# Reshaping a nanobody against ribosomal protein eL22B

The target was eL22B, a protein of the large ribosomal subunit of Dictyostelium discoideum. Its binding site combined a short loop near the N-terminus, a helical patch, and a strand running into the C-terminal tail.

Target sequence: MPNVQKTVVKKSHKFVIDCTAPAGKIVDVAAFEKYLHDRIKVDNKVSNLGSNVVISKDKSKIIINTTIPFSKRYLKYLTKKFLKFKQIRDFLRVVATTKNTYELRYFNIGDSESQE

Starting nanobody sequence: QVQLQESGGGLVQAGGSLRLSCTTSGRTSTLALLSWFRQAPGEEREFVGAIFLRVDLLYYADSVKGRFTISRDNAKNTFYLQMNSLKTEDTAVYYCAARPAGSKDSNGRYAYWGQGTQVTVSS

This is the structural model for those sequences.
């Protein structure tokens, strides 16, 4: 500790990766959850999550709860790497929708696909 | 650099079947996605279905799911749309379209389009 009354606040952070759009189509959410579990580094070592980083799934959303400092941008990086590993990076955008949330969106256009 | 040509359109009675072909030529190894679209008179162009190249995943619009099937013959550089249980609402010009790799953060537009083939479903 650092201990002290005000600073005894246990910092916990919740991040969400919303896979609702591609889930069950081109994204296997269970495979993505396992990828994150296996690839997130703690103390510069993969597969070392312990109780510091807890990954769970709520329907088509991946929930990452941490009690250690953790970067939202690191989740974006790993998400893009997963999409590239599965060869679907060209079809999905990783969009920040709230302070703690990323959403996977198709590239749609009004003249033929998922963006504009 | 990539040319697409549709064929196989025609007149067919409701409940019938028709198979469309899209022949690809040129620098086809750079493509990431092949798709079918259709456009009825006075309406916007509508997505029908796609094959995500390299992963061989198929994706269909809800309006055609279970009735239409996409397949590919790599030896012939040909991409197919098998249309079964056709309805008068399926009447449209059908287009083949292709998206090159590396367009993930761009507009995601299809860079290459065929000229279209007319499908008419009569009752």
């Amino acid at each position: 500790m650092p201990n002290v009354q005000k600073t005894v606040v246990k910092k916990s952070h919740k991040f969400v990766i919303d896979c609702t759009a591609p889930a069950g189509k081109i994204v296997d959410v269970a495979a993505f959850e396992k990828y994150l579990h296996d690839r997130i580094k703690v103390d510069n070592k993969v597969s070392n999550l312990g109780s510091n980083v807890v990954i769970s799934k709520d329907k088509s959303k991946i929930i990452i709860n941490t009690t250690i400092p953790f970067s939202k941008r690191y989740l974006k990086y790993l998400t893009k790497k997963f999409l590239k590993f599965k060869q679907i990076r060209d079809f999905l955008r990783v969009v920040a929708t709230t302070k703690n949330t990323y959403e996977l969106r198709y590239f749609n256009i009004g003249d033929s696909e998922s963006q504009e | 650099q990539v040319q697409l040509q549709e064929s196989g359109g025609g007149l067919v009675q409701a409940g019938g079947s028709l198979r469309l072909s899209c022949t690809t030529s040129g620098r086809t190894s750079t493509l990431a996605l092949l798709s079918w679209f259709r456009q009825a008179p006075g309406e916007e162009r509508e997505f029908v279905g796609a094959i995500f190249l390299r992963v061989d995943l198929l994706y269909y619009a809800d309006s055609v799911k279970g009735r239409f099937t996409i397949s590919r013959d790599n030896a012939k550089n040909t991409f197919y749309l098998q249309m079964n249980s056709l309805k008068t609402e399926d009447t449209a010009v059908y287009y083949c379209a292709a998206r090159p790799a590396g367009s993930k953060d761009s507009n995601g537009r299809y860079a290459y389009w065929g000229q279209g083939t007319q499908v008419t479903v009569s009752s």

Every structure and outcome here was computed, and none was measured in an assay. Numbering runs sequentially along each chain, without an antibody scheme. Target residues are always labelled as such; all others belong to the binder.

Initially, Ala32 and Leu33 of CDR1 rested on target Phe91. In CDR2, Phe52, Leu57 and Tyr59 covered target Lys25 and Ile26, while the backbone of Gly102 in CDR3 hydrogen-bonded to target Asp90. Each mutant was built on the template, meaning the best design up to that point.

## 1. p.Arg54Ser + p.Ala101Arg

Placed in the starting design, these swaps shifted predicted binding favorably, and the mutant became the template. Arg54 in CDR2 had only grazed target Gln87, whereas serine nestled against it and hydrogen-bonded to its backbone. Position 101 in CDR3 still hardly reached target Asp90. A short polar side chain at 54 plausibly fitted better, though neither swap was tested alone.

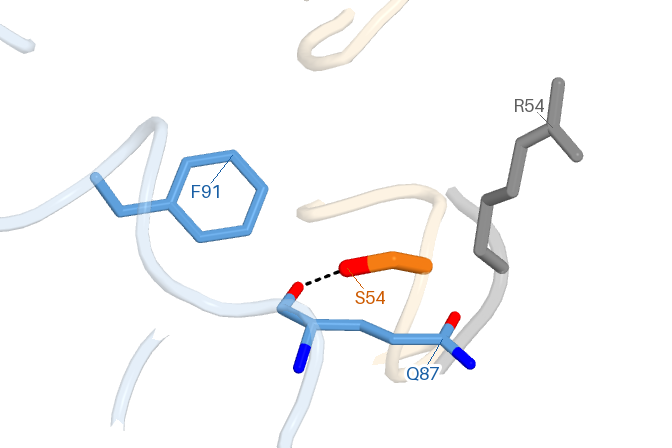
The p.Arg54Ser swap near target Gln87 and Phe91, with the old side chain gray, the new one orange and target residues blue. Throughout, dashed lines are the polar contacts of just the one model drawn; the text goes by what most predictions agree on, which may be fewer bonds.

## 2. p.Phe52Leu + p.Gly102Leu + p.Asn107Pro

With these swaps, the binder was predicted to bind more tightly, and all were kept. Leu102 retained the backbone bond to target Asp90 and added packing against target Asp90 and Phe107, which glycine had no side chain to supply. Leu52 still met target Ile26 and Phe91. A backbone bond to target Asn108 passed from position 107 to Gly108.

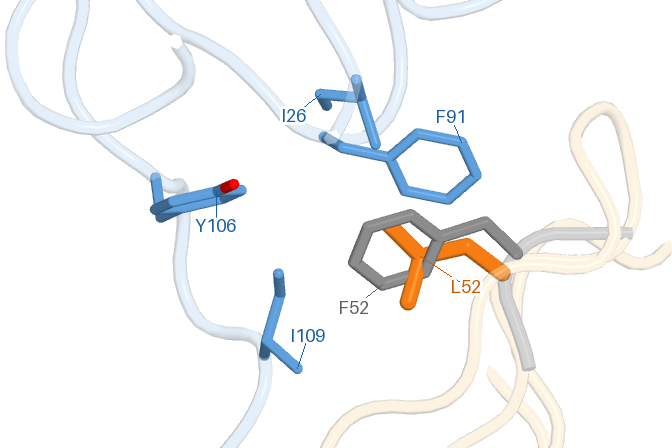
The p.Phe52Leu swap among target Ile26, Phe91, Tyr106 and Ile109.

## 3. p.Tyr59Leu + p.Arg99Met + p.Tyr110Ile

This set amounted to a large downgrade in predicted binding, so the template stood. No reliable pose emerged. In the template's CDR3, Arg99 had hydrogen-bonded to the backbone of target Asp90 and Phe107, and Tyr110 to that of target Ile109. Methionine and isoleucine side chains cannot donate such bonds, a possible cause.

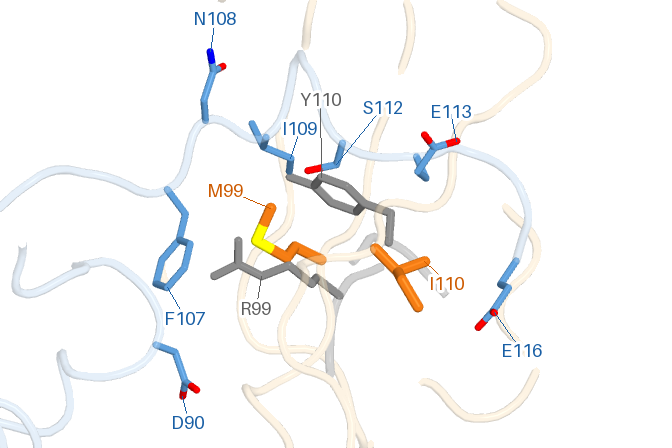
The p.Arg99Met + p.Tyr110Ile swaps near target Asp90, Phe107 and Ile109.

## 4. p.Ala32Arg + p.Gly108Trp + p.Tyr110Trp

Introduced into the template, these swaps shifted modelled binding very unfavorably and were dropped. The original residues had touched target Asp90, Asn108, Ile109 and Asp111. Their larger replacements may have crowded the interface, but the pose was too uncertain to tell.

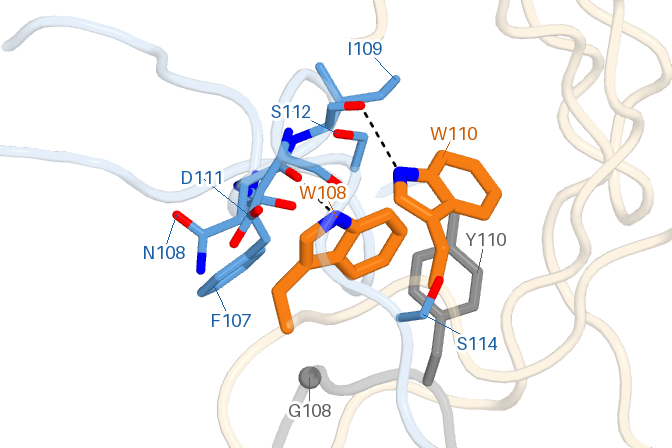
The p.Gly108Trp + p.Tyr110Trp swaps near target Asn108, Ile109 and Asp111.

## 5. p.Leu52Pro + p.Ser54Asn + p.Tyr59Leu

Once these swaps were made, the binder was expected to bind more loosely, and the template stayed. Asn54 preserved the bond to target Gln87, and Leu59 the contact with target Ile109. Pro52, however, lost target Ile26, and Gly108 lost its backbone bond. Proline may have covered the hydrophobic patch less well.

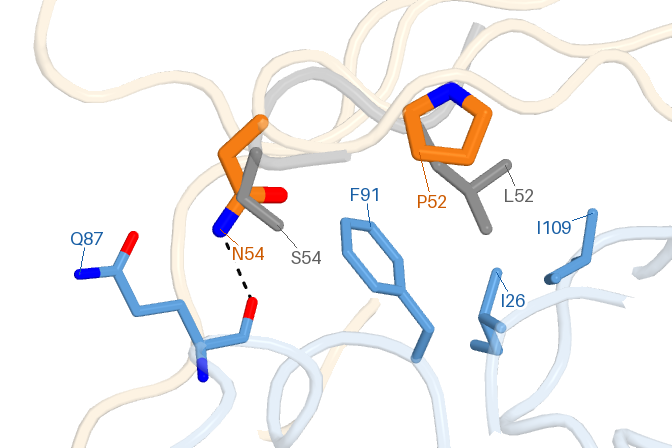
The p.Leu52Pro + p.Ser54Asn swaps near target Ile26, Gln87 and Phe91.

## 6. p.Tyr59Met + p.Arg99Phe + p.Arg101His

This combination was a steep downgrade in computed binding and was discarded. The binder docked differently, with His101 at target Lys25 and Met59 against target Phe91, Tyr106 and Phe107. Phe99 lay on target Phe91 without arginine's hydrogen bonds, suggesting that those bonds had helped orient the binder.

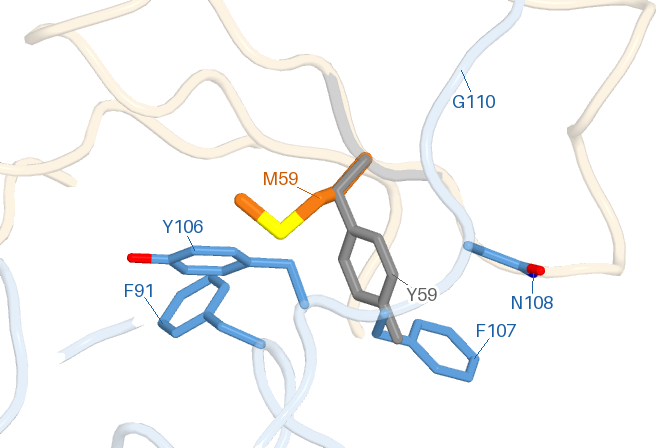
The p.Tyr59Met swap near target Phe91, Tyr106 and Phe107, with the old binder laid onto the new pose.

## 7. p.Ala32Val + p.Arg99Trp + p.Arg109Gln

In the template, these swaps moved predicted binding sharply downward, and none was kept. Val32 added contact with target Phe91, and Gln109 a hydrogen bond to target Ser114. But Trp99 merely leaned on target Phe107, and both Leu52 and Leu57 lost target Ile26. The gains apparently could not offset the missing backbone bonds and packing.

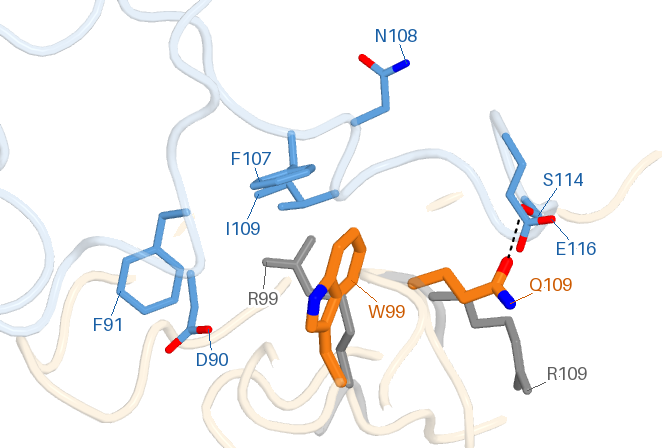
The p.Arg99Trp + p.Arg109Gln swaps near target Asp90, Phe107 and Ser114.

## 8. p.Arg99Tyr + p.Gly108Tyr + p.Arg109Tyr

Carrying these tyrosines, the binder was predicted to bind far more loosely, leaving the template unchanged. It could not be placed with confidence. Losing Arg99's bonds to the target backbone was one possible reason, and added bulk in CDR3 another.

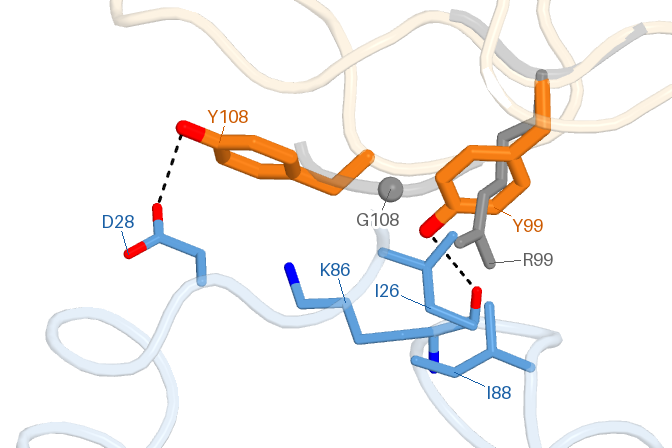
The p.Arg99Tyr + p.Gly108Tyr swaps near target Ile26, Asp28, Lys86 and Ile88, with the old binder laid onto the new pose.

## 9. p.Leu57Trp + p.Arg99Tyr + p.Leu102Pro

These swaps counted as a major downgrade in modelled binding and were set aside. Tyr99 scarcely reached the target, and Pro102, lacking a backbone NH, lost the bond to target Asp90. Trp57 gained target Lys25, and Arg101 formed a salt bridge with target Asp90, but these additions evidently fell short.

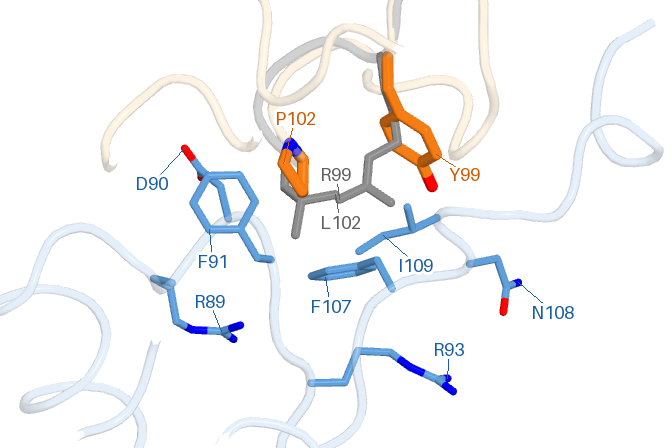
The p.Arg99Tyr + p.Leu102Pro swaps near target Asp90, Phe107 and Asn108.

## 10. p.Leu33Ile + p.Leu57Val + p.Gly108Pro

Placed in the template, these swaps shifted predicted binding very favorably, making this mutant the new template. Ile33 stayed on target Phe91, Val57 met both target Lys25 and Ile26, and nearby Tyr59 gained a hydrogen bond to target Tyr106. Pro108 traded glycine's backbone bond for packing on target Phe107, while Arg99 lost its bond to target Asp90. Proline suits aromatic neighbours and may have stiffened CDR3, although its contribution was not isolated.

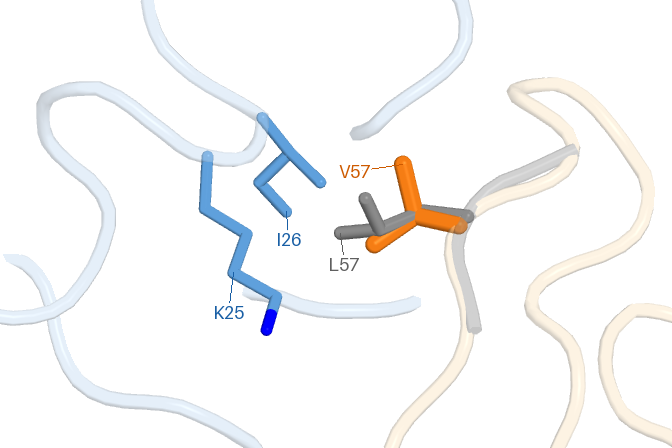
The p.Leu57Val swap beside target Lys25 and Ile26.

## 11. p.Leu52Tyr + p.Pro108Leu

With this pair, the binder was expected to bind much more loosely, so the template held. Tyr52 gained target Tyr106 but lost target Ile26, and Val57 and Tyr59 left target Lys25. Leu108 still touched target Phe107. A hydroxyl in a hydrophobic patch, a more flexible CDR3, or both could have been responsible.

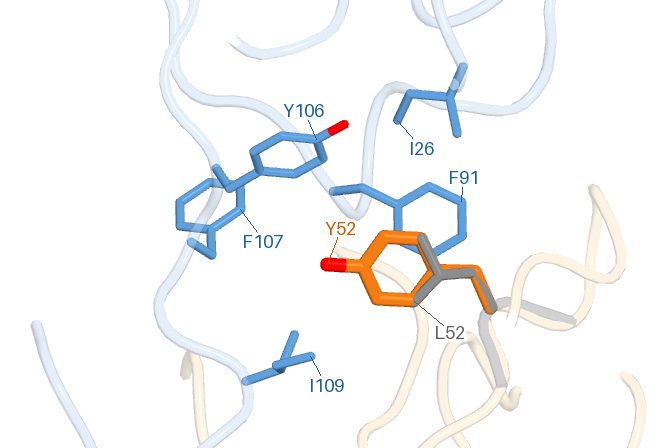
The p.Leu52Tyr swap among target Ile26, Phe91, Tyr106 and Ile109.

## 12. p.Leu52Phe + p.Lys104Tyr + p.Asp105Ala

This set was roughly neutral for predicted binding and was not carried forward. Phe52 kept leucine's partners, including target Ile26, and added target Tyr106, suggesting room for a nonpolar ring. CDR3 positions 104 and 105 made no lasting target contact before or after.

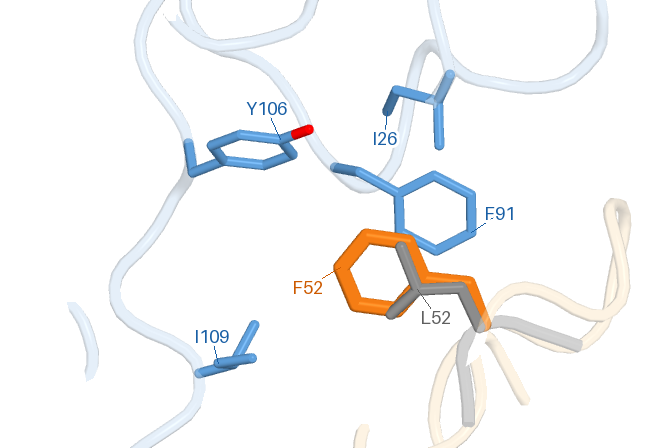
The p.Leu52Phe swap among target Ile26, Phe91, Tyr106 and Ile109.

## 13. p.Leu102Gly + p.Pro108Gly

Returned to the template, these glycines shifted computed binding unfavorably and were dropped. Gly102 kept its backbone bond to target Asp90, and Gly108 found one to target Ser114, but neither packed against target Phe107. Backbone bonds seemed a poor substitute for side-chain packing and a firmer loop.

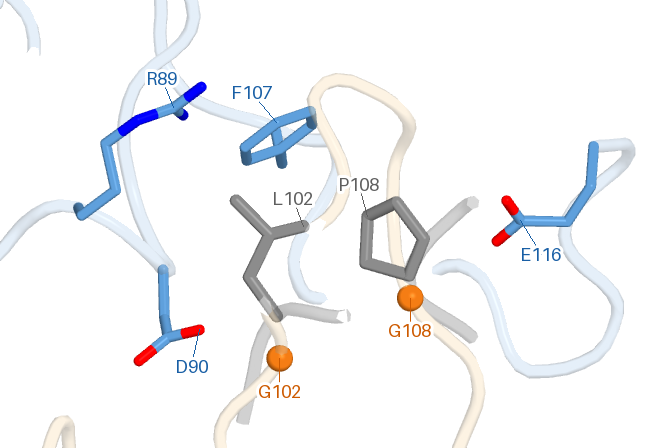
The p.Leu102Gly + p.Pro108Gly swaps near target Arg89, Asp90 and Phe107.

## 14. p.Leu58Thr + p.Lys104Tyr + p.Ser106Pro

After these swaps, the binder was predicted to bind more loosely, and the template remained. Thr58 in CDR2 gained a backbone bond to target Lys25, while positions 104 and 106 stayed off the interface. Elsewhere, Arg99 lost its bond to target Phe107, and Glu44 approached the like-charged target Glu116. The swapped residues' own contacts did not explain the decline.

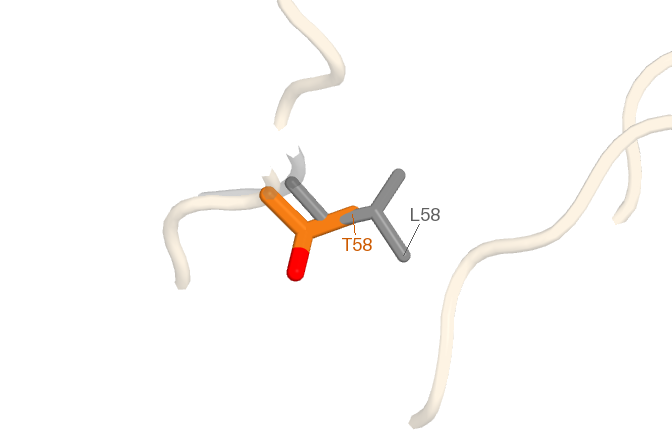
The p.Leu58Thr swap, with no target residue close enough to draw.

## 15. p.Leu58Thr + p.Pro107Asn + p.Pro108Asn

This trio was a downgrade in modelled binding and was not kept. Thr58 again bonded to target Lys25, Asn107 brushed target Glu116, and Asn108 stayed on target Phe107. Although Arg109 gained bonds to the target's tail, Arg99 lost its bond to target Phe107. Removing both prolines may have loosened CDR3.

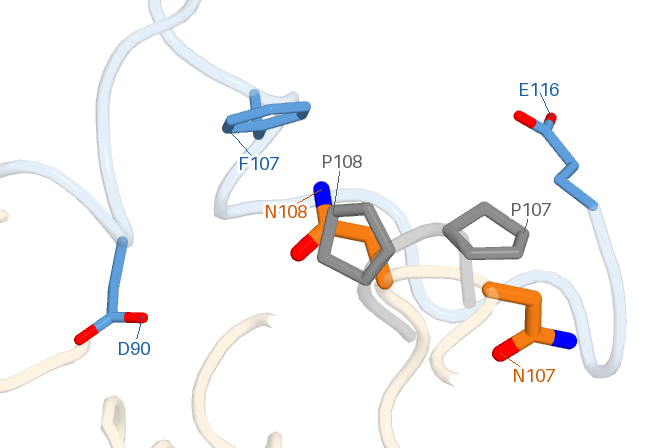
The p.Pro107Asn + p.Pro108Asn swaps near target Asp90, Phe107 and Glu116.

## 16. p.Val57Phe + p.Leu102Arg + p.Pro108Gly

Put into the template, these swaps shifted predicted binding very unfavorably and were discarded. Phe57 retained valine's partners, but Leu52 lost target Ile26, and Gly108 gave up target Phe107. Arg102 bonded to the backbone of target Arg89 while bringing their positive charges close, so repulsion may have compounded the lost packing.

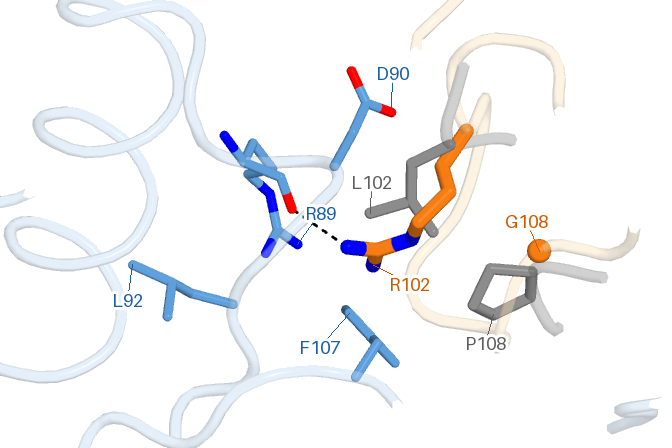
The p.Leu102Arg + p.Pro108Gly swaps near target Arg89, Asp90 and Phe107.

## What the target wants from a binder

Mutant 10 was the best design overall, with a confidently modelled interface and far better predicted binding than the start. It carried p.Leu33Ile + p.Phe52Leu + p.Arg54Ser + p.Leu57Val + p.Ala101Arg + p.Gly102Leu + p.Asn107Pro + p.Gly108Pro.

Final sequence: QVQLQESGGGLVQAGGSLRLSCTTSGRTSTLAILSWFRQAPGEEREFVGAILLSVDVLYYADSVKGRFTISRDNAKNTFYLQMNSLKTEDTAVYYCAARPRLSKDSPPRYAYWGQGTQVTVSS

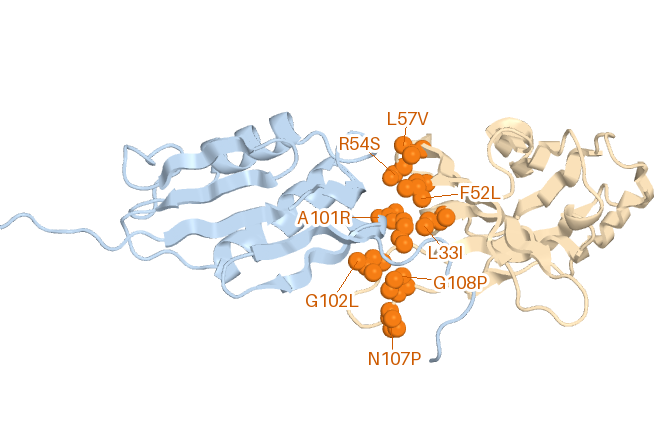
The final complex, with the target pale blue, the binder pale orange and side chains that differ from the start as orange spheres.

Because swaps always came in groups, preferences at single positions remain inferences. The predictions favor hydrophobic cover over target Ile26 and Phe91, supplied by Ile33, Val57 and leucine or phenylalanine at 52. Around that patch, they favor hydrogen bonds from Ser54 to target Gln87 and from Tyr59 to target Tyr106.

In CDR3, they favor Arg99 and Tyr110 bonding to the backbone of the target's tail, with nonpolar Leu102 and rigid Pro108 against target Phe107. Framework residues Phe37, Arg45, Phe47 and Trp113 support the tail farther along.

Above all, the predictions argue against nonpolar or aromatic replacements for Arg99, since every mutant carrying one fared far worse. They also discourage proline or tyrosine at 52, large aromatics at 57, glycine, proline or arginine at 102, and giving up Pro108 or Tyr110.